# A nanobody interface on a Bacillota DUF3788 protein

The surface that the nanobody covers on this DUF3788 domain-containing protein from Bacillota combines a tryptophan-bearing acidic loop, strands with both nonpolar and charged side chains, and part of a helix. All structures and outcomes here are model predictions, untested by experiment.

Target: MIDLQDRNHIPSMEELEDLIRNPLFGKFCLEMEQRYGVCGKPEFSRCDWERGWNLKFKKSGKSLCVIYPRENYITVMVVVGAKEKGTVEEQLLELSPLLQDVYHHTKEGNGQRWLMIDLEDEGNVYRDVLKLIDIRYQCR

Starting binder, numbered sequentially rather than by an antibody scheme: QLQLVESGGGLVQAGGSLRLSCTASGSADYQGWFRQGPGKEREFVAYIRWTGGRPYYADSVKGRFTISRDNAKNTLYLQMNSLKSEDTAVYYCAADEDGPPGDVVWGKGTRVTVSS

Computed backbone of the complex, before any changes:
Amino acid sequence: MIDLQDRNHIPSMEELEDLIRNPLFGKFCLEMEQRYGVCGKPEFSRCDWERGWNLKFKKSGKSLCVIYPRENYITVMVVVGAKEKGTVEEQLLELSPLLQDVYHHTKEGNGQRWLMIDLEDEGNVYRDVLKLIDIRYQCR
Amino acid sequence: QLQLVESGGGLVQAGGSLRLSCTASGSADYQGWFRQGPGKEREFVAYIRWTGGRPYYADSVKGRFTISRDNAKNTLYLQMNSLKSEDTAVYYCAADEDGPPGDVVWGKGTRVTVSS
Repeated sequence: MIDLQDRNHIPSMEELEDLIRNPLFGKFCLEMEQRYGVCGKPEFSRCDWERGWNLKFKKSGKSLCVIYPRENYITVMVVVGAKEKGTVEEQLLELSPLLQDVYHHTKEGNGQRWLMIDLEDEGNVYRDVLKLIDIRYQCR
Repeated sequence: QLQLVESGGGLVQAGGSLRLSCTASGSADYQGWFRQGPGKEREFVAYIRWTGGRPYYADSVKGRFTISRDNAKNTLYLQMNSLKSEDTAVYYCAADEDGPPGDVVWGKGTRVTVSS
């Protein structure tokens, strides 16, 4: 099993798939490619809370989301900034209760919320995360 | 200003268990534990988020340590089972009101010594 703390070993997609062991990961990556033409790019973070390799999806210089690899699930981070806030809040009651809780309990810093959402399957939370990413993509 | 007070450290035999507590003066999205062993850099142990989701653990403690929180008491716990000598460290409660890339607030630490 790869060591995500080893900054000298950039993980391959196969290694990430083997670590995560959840088909939603490959499907999520395919969805990002199909919708936006973007592939995940490994980046090493020195952040205290999330040190190690993660997978960043960017389009035209804008971060759409970040995947933090976990065993049997993934955590997806989506930024809701000033440009996205109004649209997200207009639709918030239509999103799953988990996402409403994440949104309300994530403090706004420098005009942005960094929403960290666990995806365990392709259910309602998965679909709602894709909706948030689409809002992020459309709000330029 | 957010304040964090740890307790529960002490001396324990290898294979034993210990529970650390951290009482916070307010709430924060990220709450967790870091540790610093003798001559080592401070390292991440575990976190839990106010917003829920699964607790996240460093590989070295996964399966042995459990983080939990009592929201009514603003108290964070770290249950440490199957302790090993390499778990000897000063354990720091940590919190981040704004989340990454916000500033981490640190407790003063509680010492855990695991003897063989």

Initially, binder Y30, F34, Y47, A94, D96 and V104 surround target W49. Binder R49, R54 and Y56 meet the strands, while W50 and T51 rest against the helix. Each variant is built from and compared with the incumbent, the best design so far.

## The strands and the tryptophan loop

Q31V+R49Y is predicted to render the binder far less sticky toward the target. Binder Q31 only grazes target W49, whereas binder R49 lies against target M116 and hydrogen-bonds to its backbone. Losing that bond may matter, but the variant has no reliable pose to confirm it.

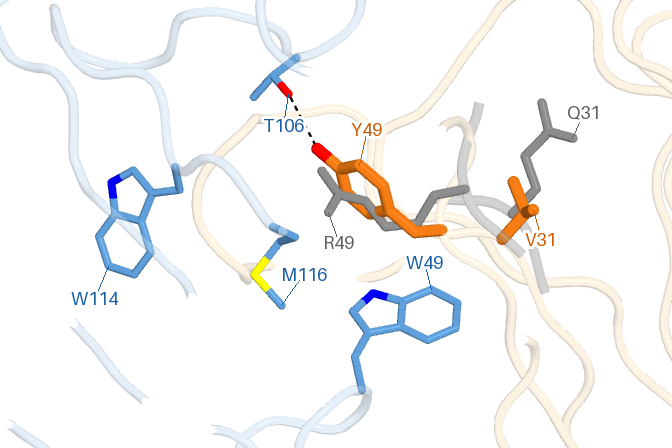
R49Y and Q31V beside target W49, T106, W114 and M116, with old side chains gray, new ones orange and target residues blue. In every panel, a dashed line is a polar contact in that particular model; the text counts only contacts that most of the models share.

W50E+R54M+Y56E greatly weakens the modelled interaction. The original residues hydrogen-bond to target H105, form a salt bridge with E120 and contact R70, respectively. The variant cannot be placed with confidence, though added negative charge near target D118 and E120 is a plausible liability.

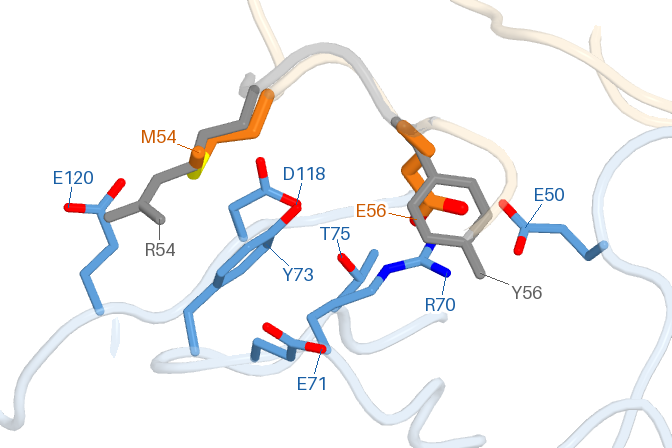
R54M and Y56E, overlaid on the earlier pose, near target R70, Y73, D118 and E120.

With Y30M, the computed complex seems about as tightly bound. Methionine contacts target W49 as tyrosine does, suggesting that an aromatic ring is dispensable here. The starting design remains the incumbent.

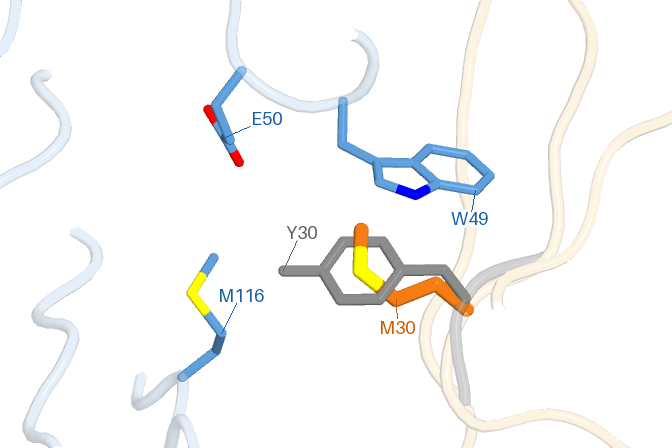
Y30M beside target W49, E50 and M116.

T51L+D98E+P100F leaves predicted affinity about level and is not retained. Binder F100 extends proline's contact with target C47 to W49, E50 and M116. Binder L51 trades target V102 for D101, and E98 still only brushes target K107. The broader contact brings no evident net benefit.

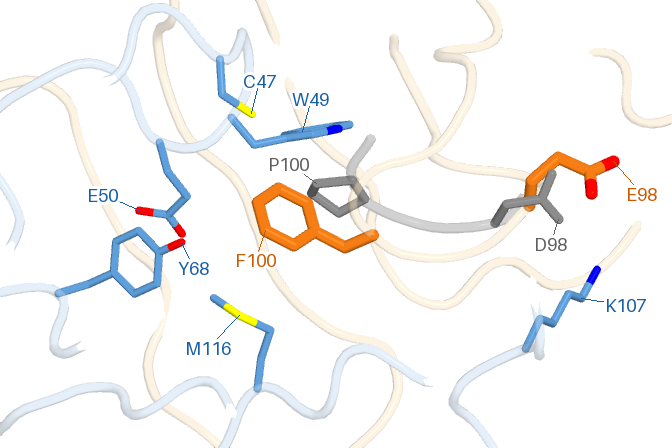
P100F and D98E with target C47, W49, E50, K107 and M116.

The expected effect of Y30F+G53S is a much weaker interaction. In the incumbent, Y30 contacts target W49 and G53 skims target D118; the variant yields no dependable pose. Since methionine is tolerated at position 30, the loss of glycine's backbone freedom is a possible cause, but neither substitution is isolated.

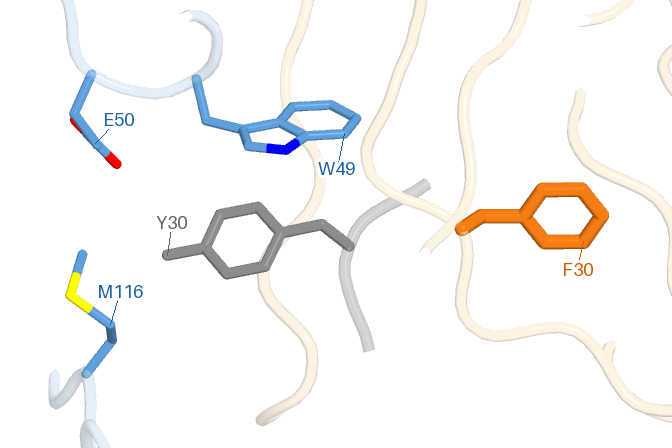
Y30F, overlaid on the earlier pose, near target W49, E50 and M116.

## The K107 loop and the surface around M116

With D98Y, the modelled complex seems more tightly bound. Aspartate scarcely reaches target K107, whereas tyrosine lies along K107, E108 and G109, probably offering this loop a broader surface. Binder E97 also gains a salt bridge to K107, and P100 reaches target E50. This variant becomes the incumbent.

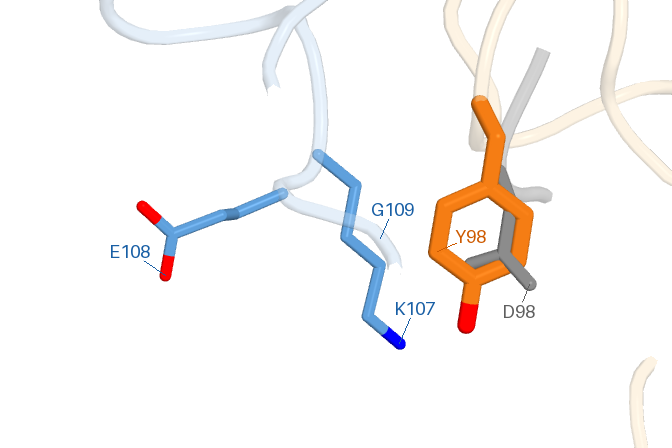
D98Y against target K107, E108 and G109.

P101F raises the binder's predicted affinity and is carried forward. Proline contacts only target W114, while phenylalanine reaches C47, M77, W114 and M116. These aromatic and sulfur-containing side chains form a nonpolar patch that likely suits a phenyl ring.

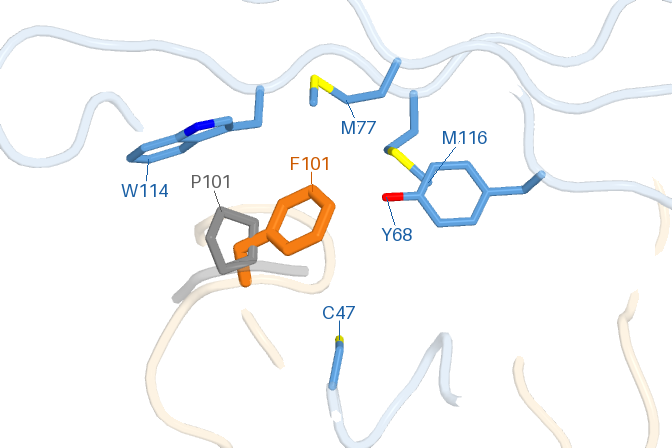
P101F among target C47, Y68, M77, W114 and M116.

R49F sharply weakens the computed interaction. Phenylalanine still touches target M116 but cannot supply arginine's hydrogen bond to its backbone. Binder E97 also loses a backbone hydrogen bond with target K107, and P100 loses contacts, although D29 gains some. Nonpolar contact alone appears insufficient at binder position 49.

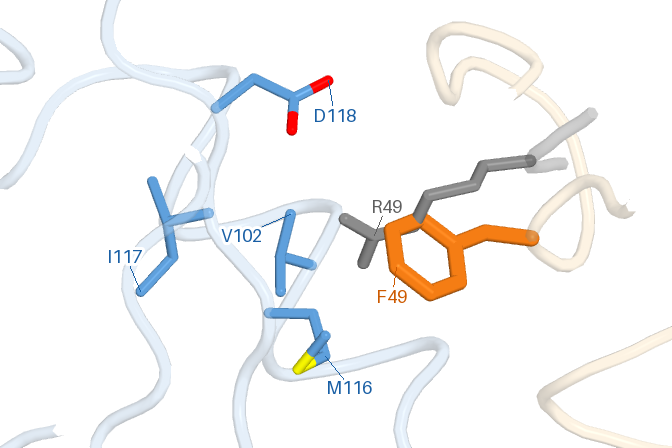
R49F near target V102, M116, I117 and D118.

With G32A+D96G+F101W, the complex is predicted to be far more loosely bound. Binder positions 32 and 96 lose touch with target W49, removing the D96 hydrogen bond. The pose shifts, and binder W101 meets target G109, N110, Q112 and W114, while R49 loses its bond to target M116. Tryptophan may be too large for the phenylalanine site, but the other substitutions could also be responsible.

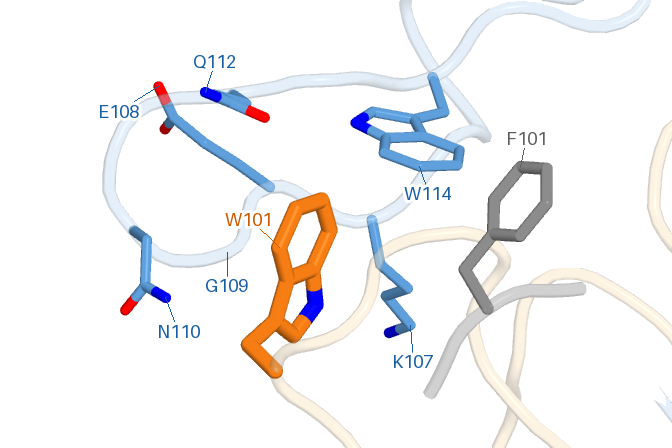
F101W, with the old binder overlaid on the new pose, near target G109, N110, Q112 and W114.

## The D118 strand and the rim around target W49

G52Q+V104T renders the binder stickier in the model and gives a new incumbent. Where glycine has no stable contact, Q52 touches target L98 and D118 and hydrogen-bonds to the backbone of M116 and D118. Binder T104 gives up valine's contact with target D48 but hydrogen-bonds to W49, as binder D96 stops doing so. Either new polar side chain could account for the gain.

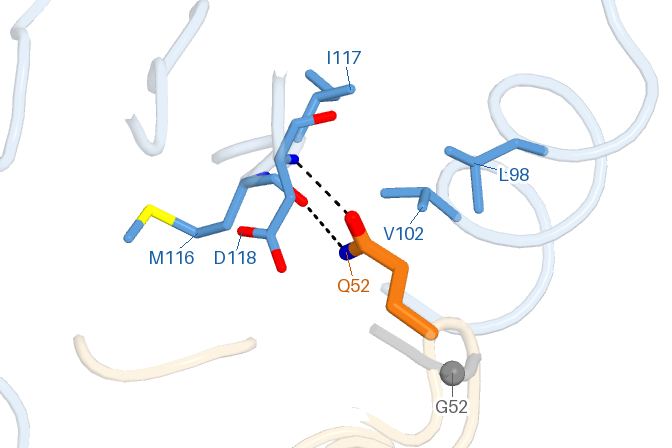
G52Q beside target L98, V102, M116, I117 and D118.

R49S+Y56M+D96F is expected to weaken the interaction severely. Serine loses all of arginine's contacts, which now include a salt bridge to target D118 as well as the M116 backbone bond. Binder M56 and F96 keep their respective target partners, R70 and W49, but K62 loses its salt bridge to target E71. The earlier R49F result makes arginine loss the leading suspect.

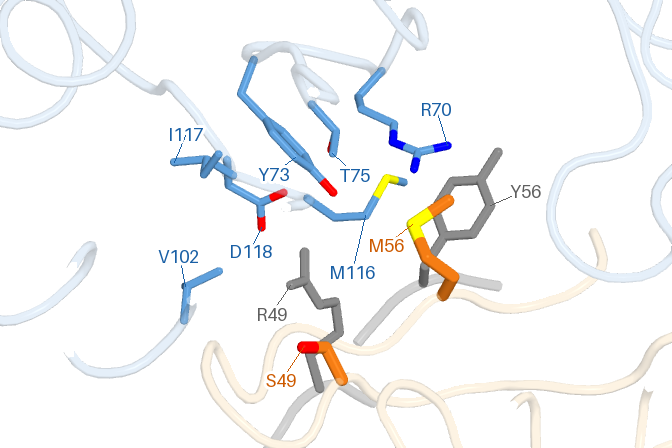
R49S and Y56M with target R70, Y73, M116 and D118.

With Q31M, the modelled complex seems about as tight as the incumbent, which is retained. Both side chains only graze target W49, which probably explains why the change in polarity matters little.

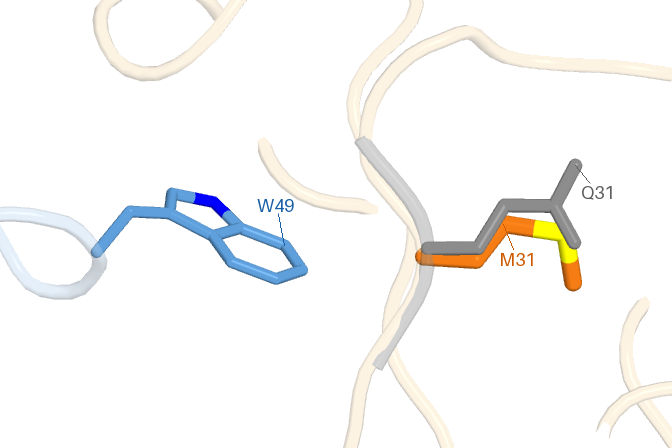
Q31M beside target W49.

W50L+R54I+D96S increases predicted affinity, and all three substitutions are kept. Binder L50 loses tryptophan's contact and hydrogen bond with target H105. Binder I54 stays against target Y73 and E120 without arginine's salt bridges, and S96 still touches target W49. Meanwhile, binder Q52 gains target V102 and I117, and F101 regains M77. Closer nonpolar packing may offset the lost polar bonds, but the contacts do not clearly explain the gain.

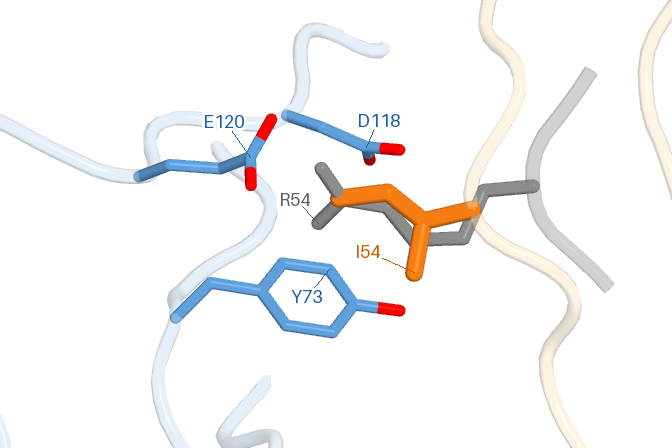
R54I beside target Y73, D118 and E120.

## The helix and the loops facing binder positions 94 to 98

T51S+A94G+Y98H leaves the computed interaction essentially unchanged and is not adopted. Binder S51 keeps threonine's contacts with target D101, V102 and H105, while G94 largely withdraws from target W49. Binder H98 covers the same loop as tyrosine and adds a hydrogen bond to the target E108 backbone. Small gains and losses may cancel.

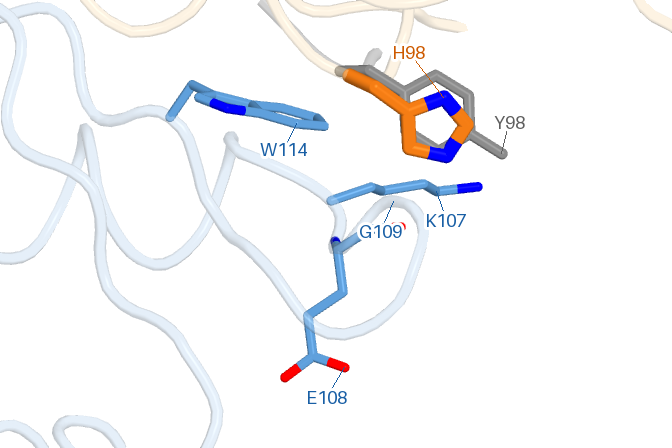
Y98H with target K107, E108, G109 and W114.

With Q31L+S96I, the predicted complex seems more loosely bound. As before, position 31 skims target W49 and position 96 rests against it. However, binder E97 loses its packing and backbone hydrogen bond with target K107, and Y30 loses target M116. The branched isoleucine may displace the neighbouring binder backbone, although it is not tested alone.

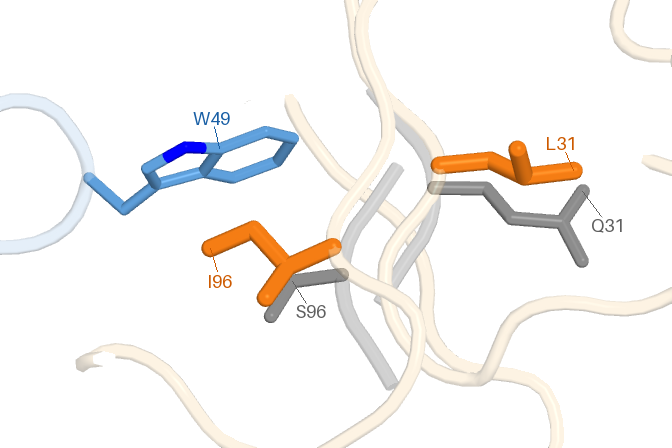
S96I and Q31L beside target W49.

Y98F makes no appreciable difference to predicted affinity, so tyrosine stays. Phenylalanine keeps contact with target K107 and E108, though not G109, suggesting that the ring matters more than the hydroxyl.

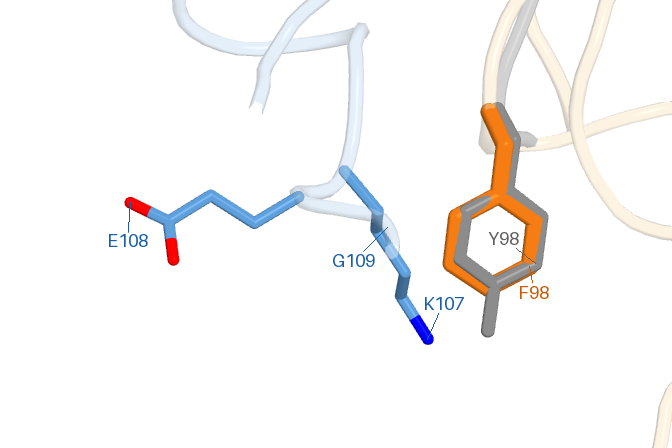
Y98F against target K107, E108 and G109.

## The whole interface

The best design carries W50L+G52Q+R54I+D96S+D98Y+P101F+V104T. It is predicted to bind far better than the starting nanobody, with a confidently modelled interface.

Final binder: QLQLVESGGGLVQAGGSLRLSCTASGSADYQGWFRQGPGKEREFVAYIRLTQGIPYYADSVKGRFTISRDNAKNTLYLQMNSLKSEDTAVYYCAASEYGPFGDTVWGKGTRVTVSS

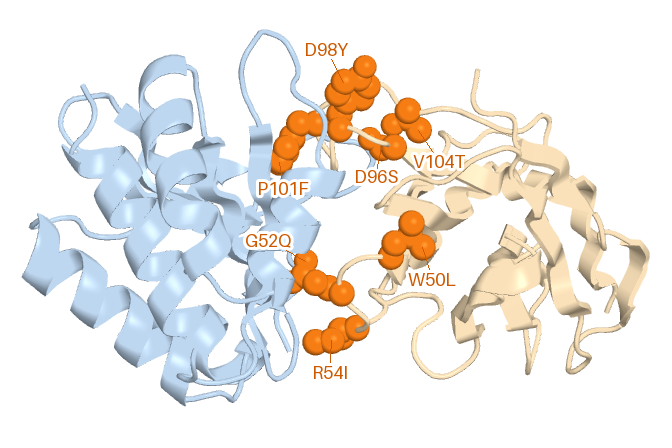
The final complex, with the target pale blue, the binder pale orange and side chains that differ from the start as orange spheres.

The predictions favor a binder that encloses target W49, covers the adjoining nonpolar surface and hydrogen-bonds to the target backbone around M116. Single substitutions give the firmest guidance: arginine at binder position 49 for the M116 backbone, phenylalanine at 101 for target C47, M77 and W114, and an aromatic ring at 98 for the K107 loop.

Combined substitutions also support glutamine at binder position 52, leucine at 50, isoleucine at 54, and small hydroxyl-bearing side chains at 96 and 104. Binder F34 and Y47 line the W49 site but are never varied, while positions 30 and 31 tolerate methionine without benefit.

The predictions argue most clearly against replacing binder R49. With less certainty, they also disfavor glutamates at binder positions 50 and 56, serine at 53, tryptophan at 101, and glycine or bulky nonpolar side chains at 96.